Q: The target is a YhcH/YjgK/YiaL family protein from a Planctomycetota bacterium.

Target sequence: MILSTLADAHRSAGLHPLFPTVFAWLAAPPALPDGRHALAGDQLAVIVESGVTLPRSAKRLESHRRFIDIQVAVAGGEVMDWAPLAGLAEHTPYHAERDVGFWHDPSNLASVQVRPGWFTIFWPEDAHRPGLHLGSDPAAYRKLVFKIAI

Starting minibinder: QERSEWEQQYDRNFSPSRVNAAYYLREAERRRANGLDGATTRKIRRALRELLEMTGDPELAELVRQ

Backbone model:
């Protein structure tokens, strides 16, 4: 997994052929409604997501198999939990149509804060739980979730 | 209304804002029914107003009014 800022996005751009396209798009993003928008056929999409943060008890660790996530904070902030996928106990089997599986928490995991202008990158080996409170209070957020084909 | 747990966690065919708003409206109702702290309910309503301002979604506005 990667946690970085848009100012330092060049450090990550060489990790996938479509990452330069993502970061170029972010330099002048069009106004788009919430939802999924195709950017390059079935290879690249952006999800515009607005939500309210949830407590950790309301969410499970998730993973994806077909797509890499780049999640860019635009407004508000969130905590994301992270663990390596290897060795996690399966909670919910992988659902191919939605490209998601859910996992039980390990005894240890990492947590990061993500604030406007920051981004995370999650590969299939990165189990993650986004959208958590920064403190104890619910807060609204807006983010972009890019889905990049493996 | 009997969505599976993974569907509730991953409701992506609707705005995630509506799923999270519904969660907090139920929490606020539960707290009110039990006579619990008004400060938490005010924080919930503030977060829902912020969400409405971000989206401008008329269906979300109707949900929050209830």
């Amino acid at each position: 997994m990667i946690l970085s800022t848009l100012a330092d996005a060049h450090r990550s751009a060489g990790l996938h052929p479509l990452f330069p396209t993502v970061f170029a798009w972010l330099a002048a993003p069009p106004a788009l409604p919430d939802g999924r928008h195709a950017l390059a056929g079935d290879q690249l999409a952006v999800i515009v997501e607005s939500g309210v943060t949830l407590p950790r008890s309301a969410k499970r660790l998730e993973s994806h198999r077909r797509f890499i996530d780049i999640q860019v904070a635009v407004a508000g902030g969130e905590v994301m939990d992270w663990a390596p996928l290897a060795g996690l106990a399966e909670h919910t089997p992988y659902h191919a149509e939605r490209d998601v599986g859910f996992w039980h928490d390990p005894s240890n995991l990492a947590s990061v804060q993500v604030r406007p202008g920051w981004f995370t990158i999650f590969w299939p080996e990165d189990a993650h739980r986004p959208g958590l409170h920064l403190g104890s209070d619910p807060a609204a957020y807006r983010k972009l979730v890019f889905k990049i084909a493996i | 209304q009997e969505r599976s747990e993974w569907e509730q966690q991953y409701d992506r065919n609707f705005s995630p804002s509506r799923v999270n708003a519904a969660y907090y409206l139920r929490e606020a109702e539960r707290r009110r029914a039990n006579g619990l702290d008004g400060a938490t309910t005010r924080k919930i309503r503030r977060a829902l107003r912020e969400l409405l301002e971000m989206t401008g979604d008329p269906e979300l506005a109707e949900l929050v009014r209830q």

A: All structures and binding effects here are predictions, not measurements.

Q: What does replacing Lys43 with Tyr do in the binder's third helix?

A: Computed binding goes down sharply. Lys43 lies against the target's Asp137 and forms a salt bridge with it, whereas the tyrosine candidate has no reliable placement. A neutral ring cannot supply that charge pairing, which may explain the loss. The starting design remains the current lead.

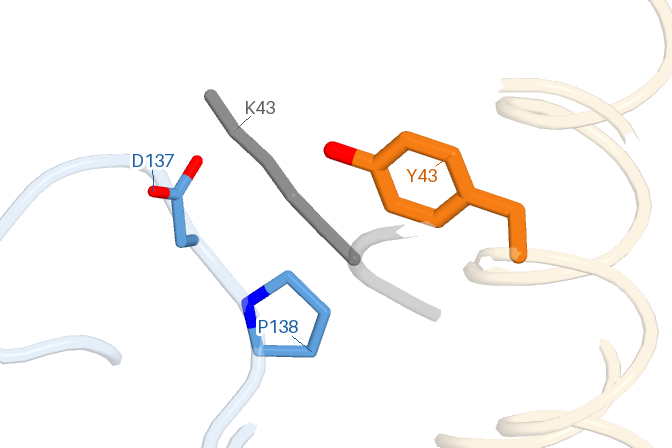
Lys43 to Tyr laid onto the earlier pose, with the old side chain gray, the new one orange, and target Asp137 and Pro138 blue. Here and below, any dashes link polar atoms that lie close in one sampled model; the text goes by what most predictions agree on, which may be fewer bonds.

Q: What about Ala47 to Arg with Leu51 to Phe, in the same helix?

A: This candidate ranks far lower. Ala47 sits against target Pro138 and Ala139, and Leu51 against the target strand from Ser50 to Val52. With both enlarged, the binder's position becomes uncertain. Crowding is plausible, but neither replacement can be blamed alone.

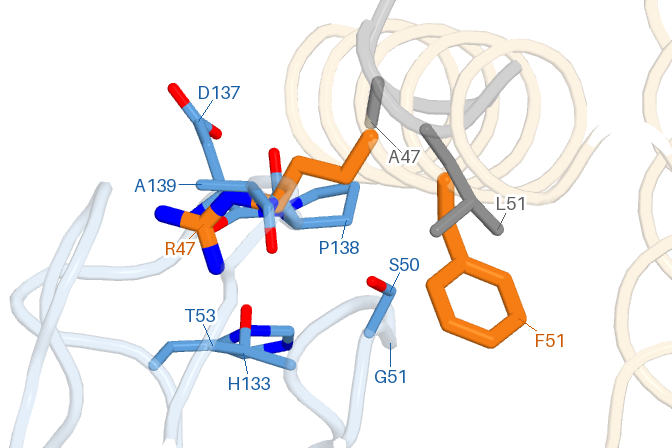
Ala47 to Arg and Leu51 to Phe on the earlier pose, near target Ser50, Gly51, Pro138 and Ala139.

Q: And Asn13 to Asp in a binder loop, with Tyr24 to Glu in helix 2?

A: Predicted binding is reduced. Tyr24 touches target Val52, Thr53, Leu54 and Pro138, and hydrogen-bonds to the Thr53 backbone. Glu24 keeps only Leu54, and its charge probably suits this largely nonpolar patch poorly. Asp13 reaches target Phe102, where Asn13 has no lasting partner, but the binder shifts and its Asn20 loses a hydrogen bond to the target's Val52 backbone.

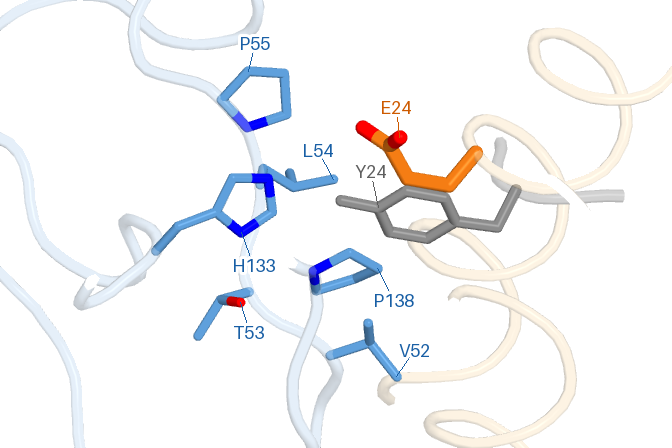
Tyr24 to Glu beside target Val52, Thr53, Leu54 and Pro138.

Q: How do Ile44 to Met and Ala47 to Ser fare in the binder's helix 3?

A: They rank lower than the current lead. Ile44 only grazes target Pro138, which Ala47 also touches. The new complex is too uncertain to read contacts from, so extra bulk or polarity beside this target loop is only a possible cause.

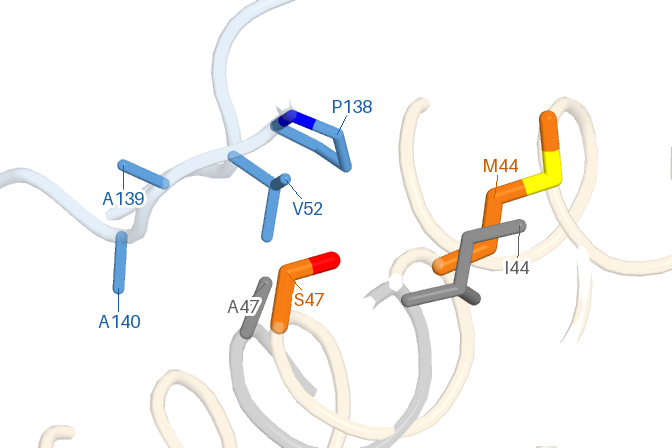
Ile44 to Met and Ala47 to Ser near target Val52, Pro138, Ala139 and Ala140.

Q: Suppose that helix takes Ala47 to Tyr and Leu48 to Val?

A: Computed binding drops steeply, and no dependable arrangement emerges. Leu48 has only a glancing contact with target Val52 to lose. Tyrosine may be too large for alanine's place against target Pro138 and Ala139, though valine, which favors helices less than leucine, could contribute.

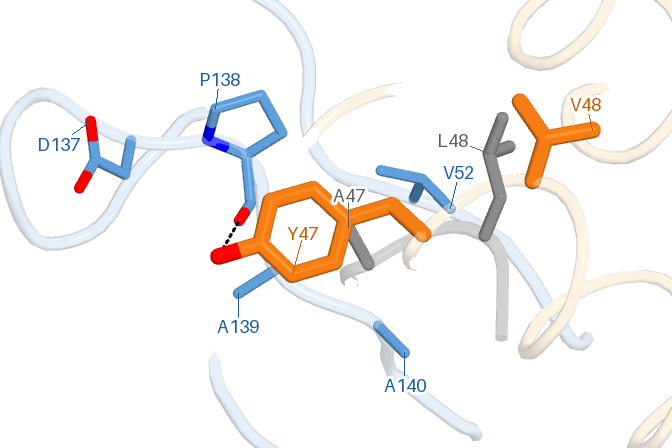
Ala47 to Tyr and Leu48 to Val with target Val52 and Asp137 through Ala140.

Q: What happens with Ala39 to Glu alone, also in helix 3?

A: Predicted binding is essentially unchanged. Neither side chain makes lasting contact with the target. Binder Met54 picks up target Ala75 elsewhere, but the starting design stays the current lead.

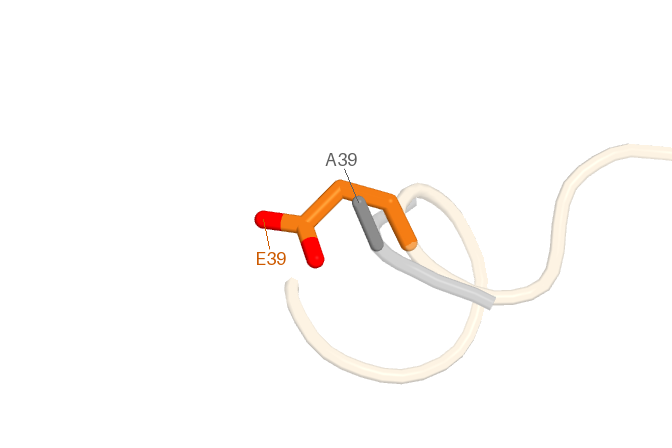
Ala39 to Glu, with no target residue near enough to draw.

Q: What about Asn13 to Gln together with Tyr24 to Gln in the binder?

A: The candidate ranks about level and is not kept. Unlike Asn13, the longer Gln13 reaches target Lys59, Arg60 and Phe102, hydrogen-bonding to the Arg60 backbone and to Glu62. Gln24 gives up the ring's broad contact and only brushes target Thr53 and Leu54, while binder Ser17 and Met54 lose their backbone hydrogen bonds. Gains and losses may cancel.

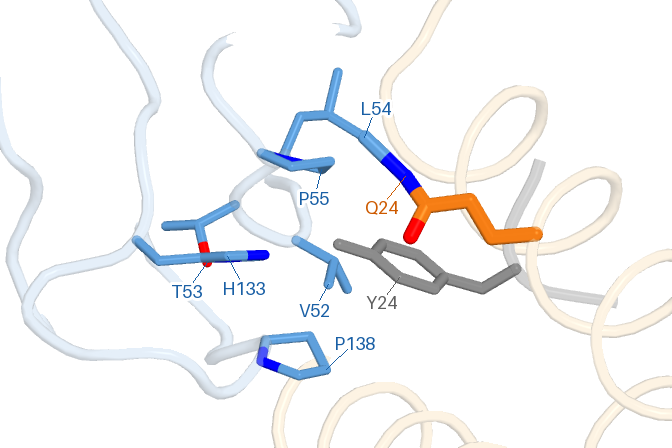
Tyr24 to Gln beside target Val52, Thr53, Leu54 and Pro138.

Q: And Glu5 to Met in the binder's helix 1, with Leu51 to Ala in helix 3?

A: Predicted binding is greatly reduced, with no trustworthy placement. Methionine cannot reproduce Glu5's salt bridge to target Arg60, and alanine offers much less surface than Leu51 to target Ser50, Gly51 and Val52. Either loss could matter.

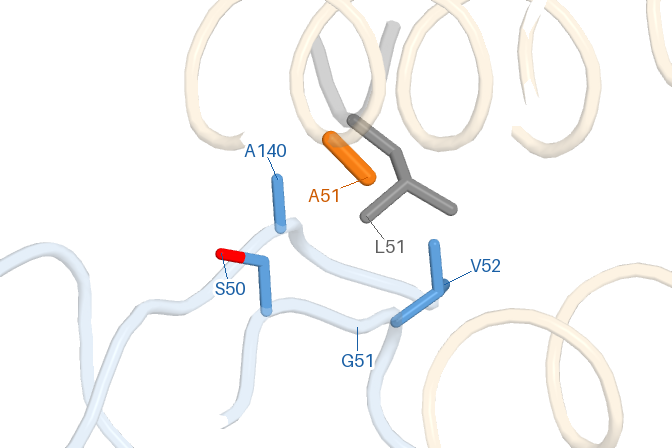
Leu51 to Ala with target Ser50, Gly51, Val52 and Ala140.

Q: How does the binder respond to Ala47 to Glu plus Glu50 to Pro?

A: It ranks far lower, and its position on the target is unresolved. Glutamate brings bulk and charge where Ala47 meets target Pro138 and Ala139. Glu50 hardly reaches target Ala140, but proline lacks a backbone amide hydrogen and may distort helix 3.

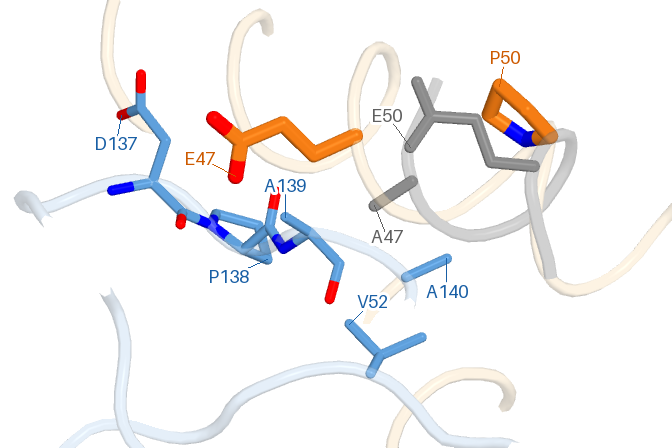
Ala47 to Glu and Glu50 to Pro on the earlier pose, near target Asp137 through Ala140.

Q: What does Tyr24 to Trp do by itself in the binder's helix 2?

A: Computed binding goes up, making this the current lead. Trp24 keeps the hydrogen bond to the target's Thr53 backbone and the contacts with Val52, Leu54 and Pro138, and adds Pro55 and His133. The larger ring probably covers this patch more fully. Elsewhere, binder Asn13 gains a hydrogen bond to the target's Arg60 backbone, while binder Ser17 loses its bond to target Ser50.

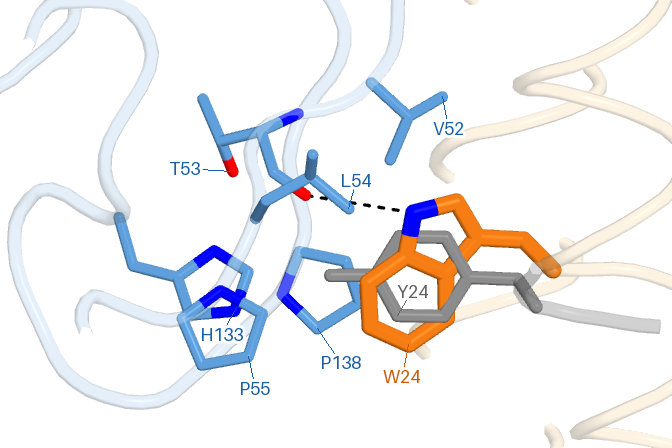
Tyr24 to Trp among target Val52, Thr53, Leu54, Pro55, His133 and Pro138.

Q: With Trp24 in place, what about Phe14 to Asn in the binder's loop and Asn20 to Ser in helix 2?

A: The pair ranks higher, and both are carried forward. Phe14 rests on target Glu62, Val100 and Phe102, whereas Asn14 has no regular partner. Ser20 preserves the hydrogen bond to the target's Val52 backbone and trades contact with Gly51 for Leu54. The binder shifts, moving its Trp6 from target Thr92, His95 and Arg98 to Leu54 and Lys59. This reseating may be the benefit, but the credit cannot be divided.

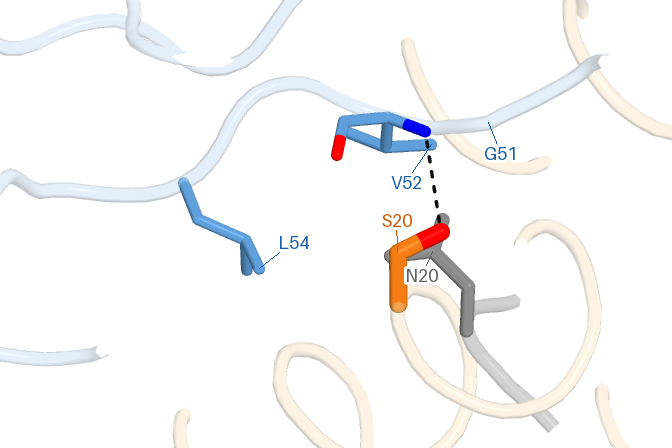
Asn20 to Ser beside target Gly51, Val52 and Leu54.

Q: And Arg3 to Ala near the binder's N terminus, with Leu52 to Val in helix 3?

A: Predicted binding is improved, and this candidate becomes the current lead. Ala3 gives up arginine's contact with target Thr92, and binder position 52 has no consistent target contact before or after. Binder Met54 gains packing against target Arg142, but the contacts do not clearly explain the improvement.

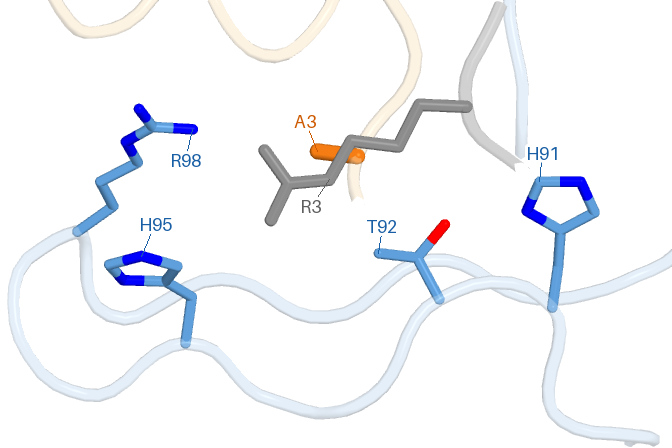
Arg3 to Ala with target His91, Thr92, His95 and Arg98.

Q: What comes of Ser20 to Arg in the binder's helix 2 and Met54 to Leu in helix 3?

A: Computed binding falls a long way. Arg20 forms a salt bridge with target Asp34 and a hydrogen bond to the Ser50 backbone, but abandons serine's bond to target Val52. Leu54 still touches target Ala140 and Tyr141 but loses Arg142, and binder Ser17 loses its backbone bond to target Ser50. The new bonds apparently cannot make up for the old.

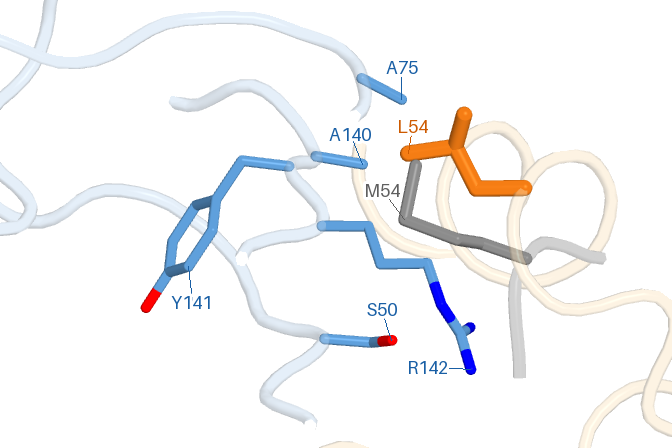
Met54 to Leu near target Ala75, Ala140, Tyr141 and Arg142.

Q: How about Glu7 to Ala in the binder's helix 1, with Ser20 to Gly?

A: That candidate ranks lower. Ala7 loses the salt bridge to target Arg60, and Gly20 merely skims target Val52 and Leu54, without serine's hydrogen bond. Both lost interactions could matter, and glycine may also loosen helix 2.

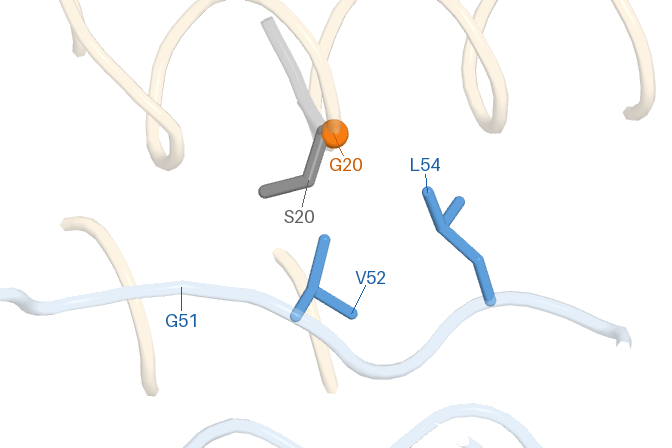
Ser20 to Gly beside target Gly51, Val52 and Leu54.

Q: What if the binder takes Ser17 to Asn in helix 2 and Ala47 to Glu in helix 3?

A: Predicted binding is much reduced. Asn17 keeps the backbone bond to target Ser50 and adds a hydrogen bond to Asp34. Glu47 retains target Ala139 and bonds to the Ala140 backbone, but loses Pro138. The contacts alone do not account for so large a drop; placing a charge in alanine's close-fitting site may be costly.

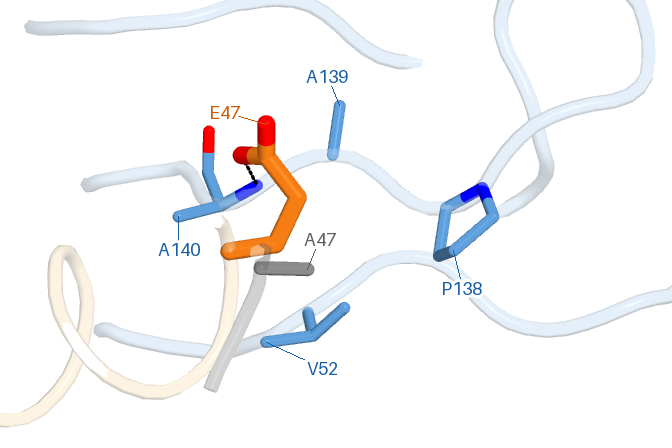
Ala47 to Glu with target Val52, Pro138, Ala139 and Ala140.

Q: And Asp11 to Gln in the binder's helix 1, paired with Met54 to Leu?

A: Computed binding holds about steady, so the current lead stands. Asp11 only grazes target Arg98 and Val100, while Gln11 makes a backbone hydrogen bond to Arg98 and touches Phe102. Leu54 keeps target Ala140, Tyr141 and, this time, the backbone bond to Arg142. Leucine thus seems tolerable, which points toward Arg20 in the earlier pairing, although Gln11 could be masking a cost.

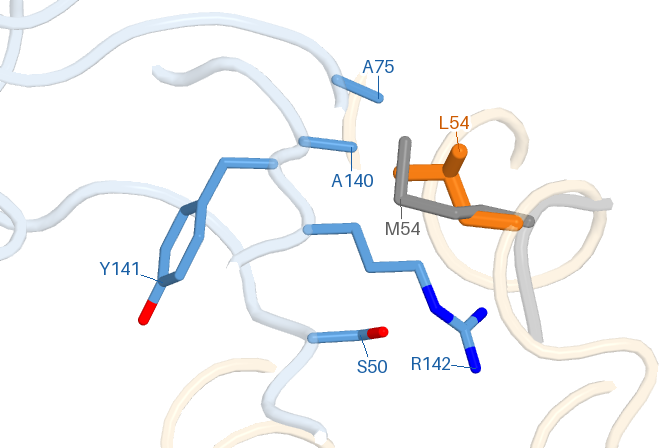
Met54 to Leu beside target Ala140, Tyr141 and Arg142.

Q: Which design ranks highest overall?

A: The one combining Arg3 to Ala, Phe14 to Asn, Asn20 to Ser, Tyr24 to Trp and Leu52 to Val. It ranks far above the start, and its interface is predicted with confidence.

Its sequence: QEASEWEQQYDRNNSPSRVSAAYWLREAERRRANGLDGATTRKIRRALRELVEMTGDPELAELVRQ

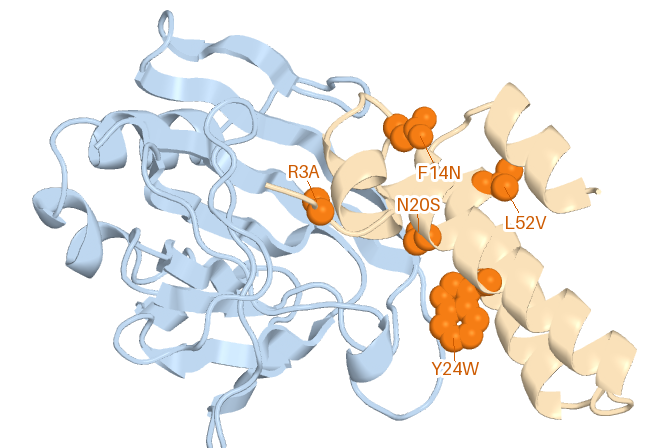
The final complex, with the target pale blue, the binder pale orange and side chains that differ from the start as orange spheres.

Q: What does this target want from a binder?

A: The predictions favor covering two target stretches, Ser50 to Pro55 and Asp137 to Arg142. On the binder's helix 2, that means a large aromatic at position 24, where tryptophan is the only improvement shown in isolation. It also means a small hydrogen-bonding side chain at 20 for the target's Val52 backbone, supported by binder Ser17 pairing with the Ser50 backbone and binder Tyr23 lying over Leu54 and Pro55.

On helix 3, they favor a positive Lys43 opposite target Asp137, a tiny Ala47 against Pro138 and Ala139, and nonpolar side chains at 51 and 54: leucine at the first, methionine or perhaps leucine at the second. On helix 1, the best design sets Trp6 against target Leu54 and an acidic Glu7 against target Arg60.

The predictions disfavor tyrosine at binder position 43. They also count against enlarging 47, resizing 51, glutamate at 24, arginine or glycine at 20, and proline within helix 3, though that evidence comes from paired replacements. Extra polar contacts do not reliably improve computed binding when existing packing or backbone bonds are given up for them.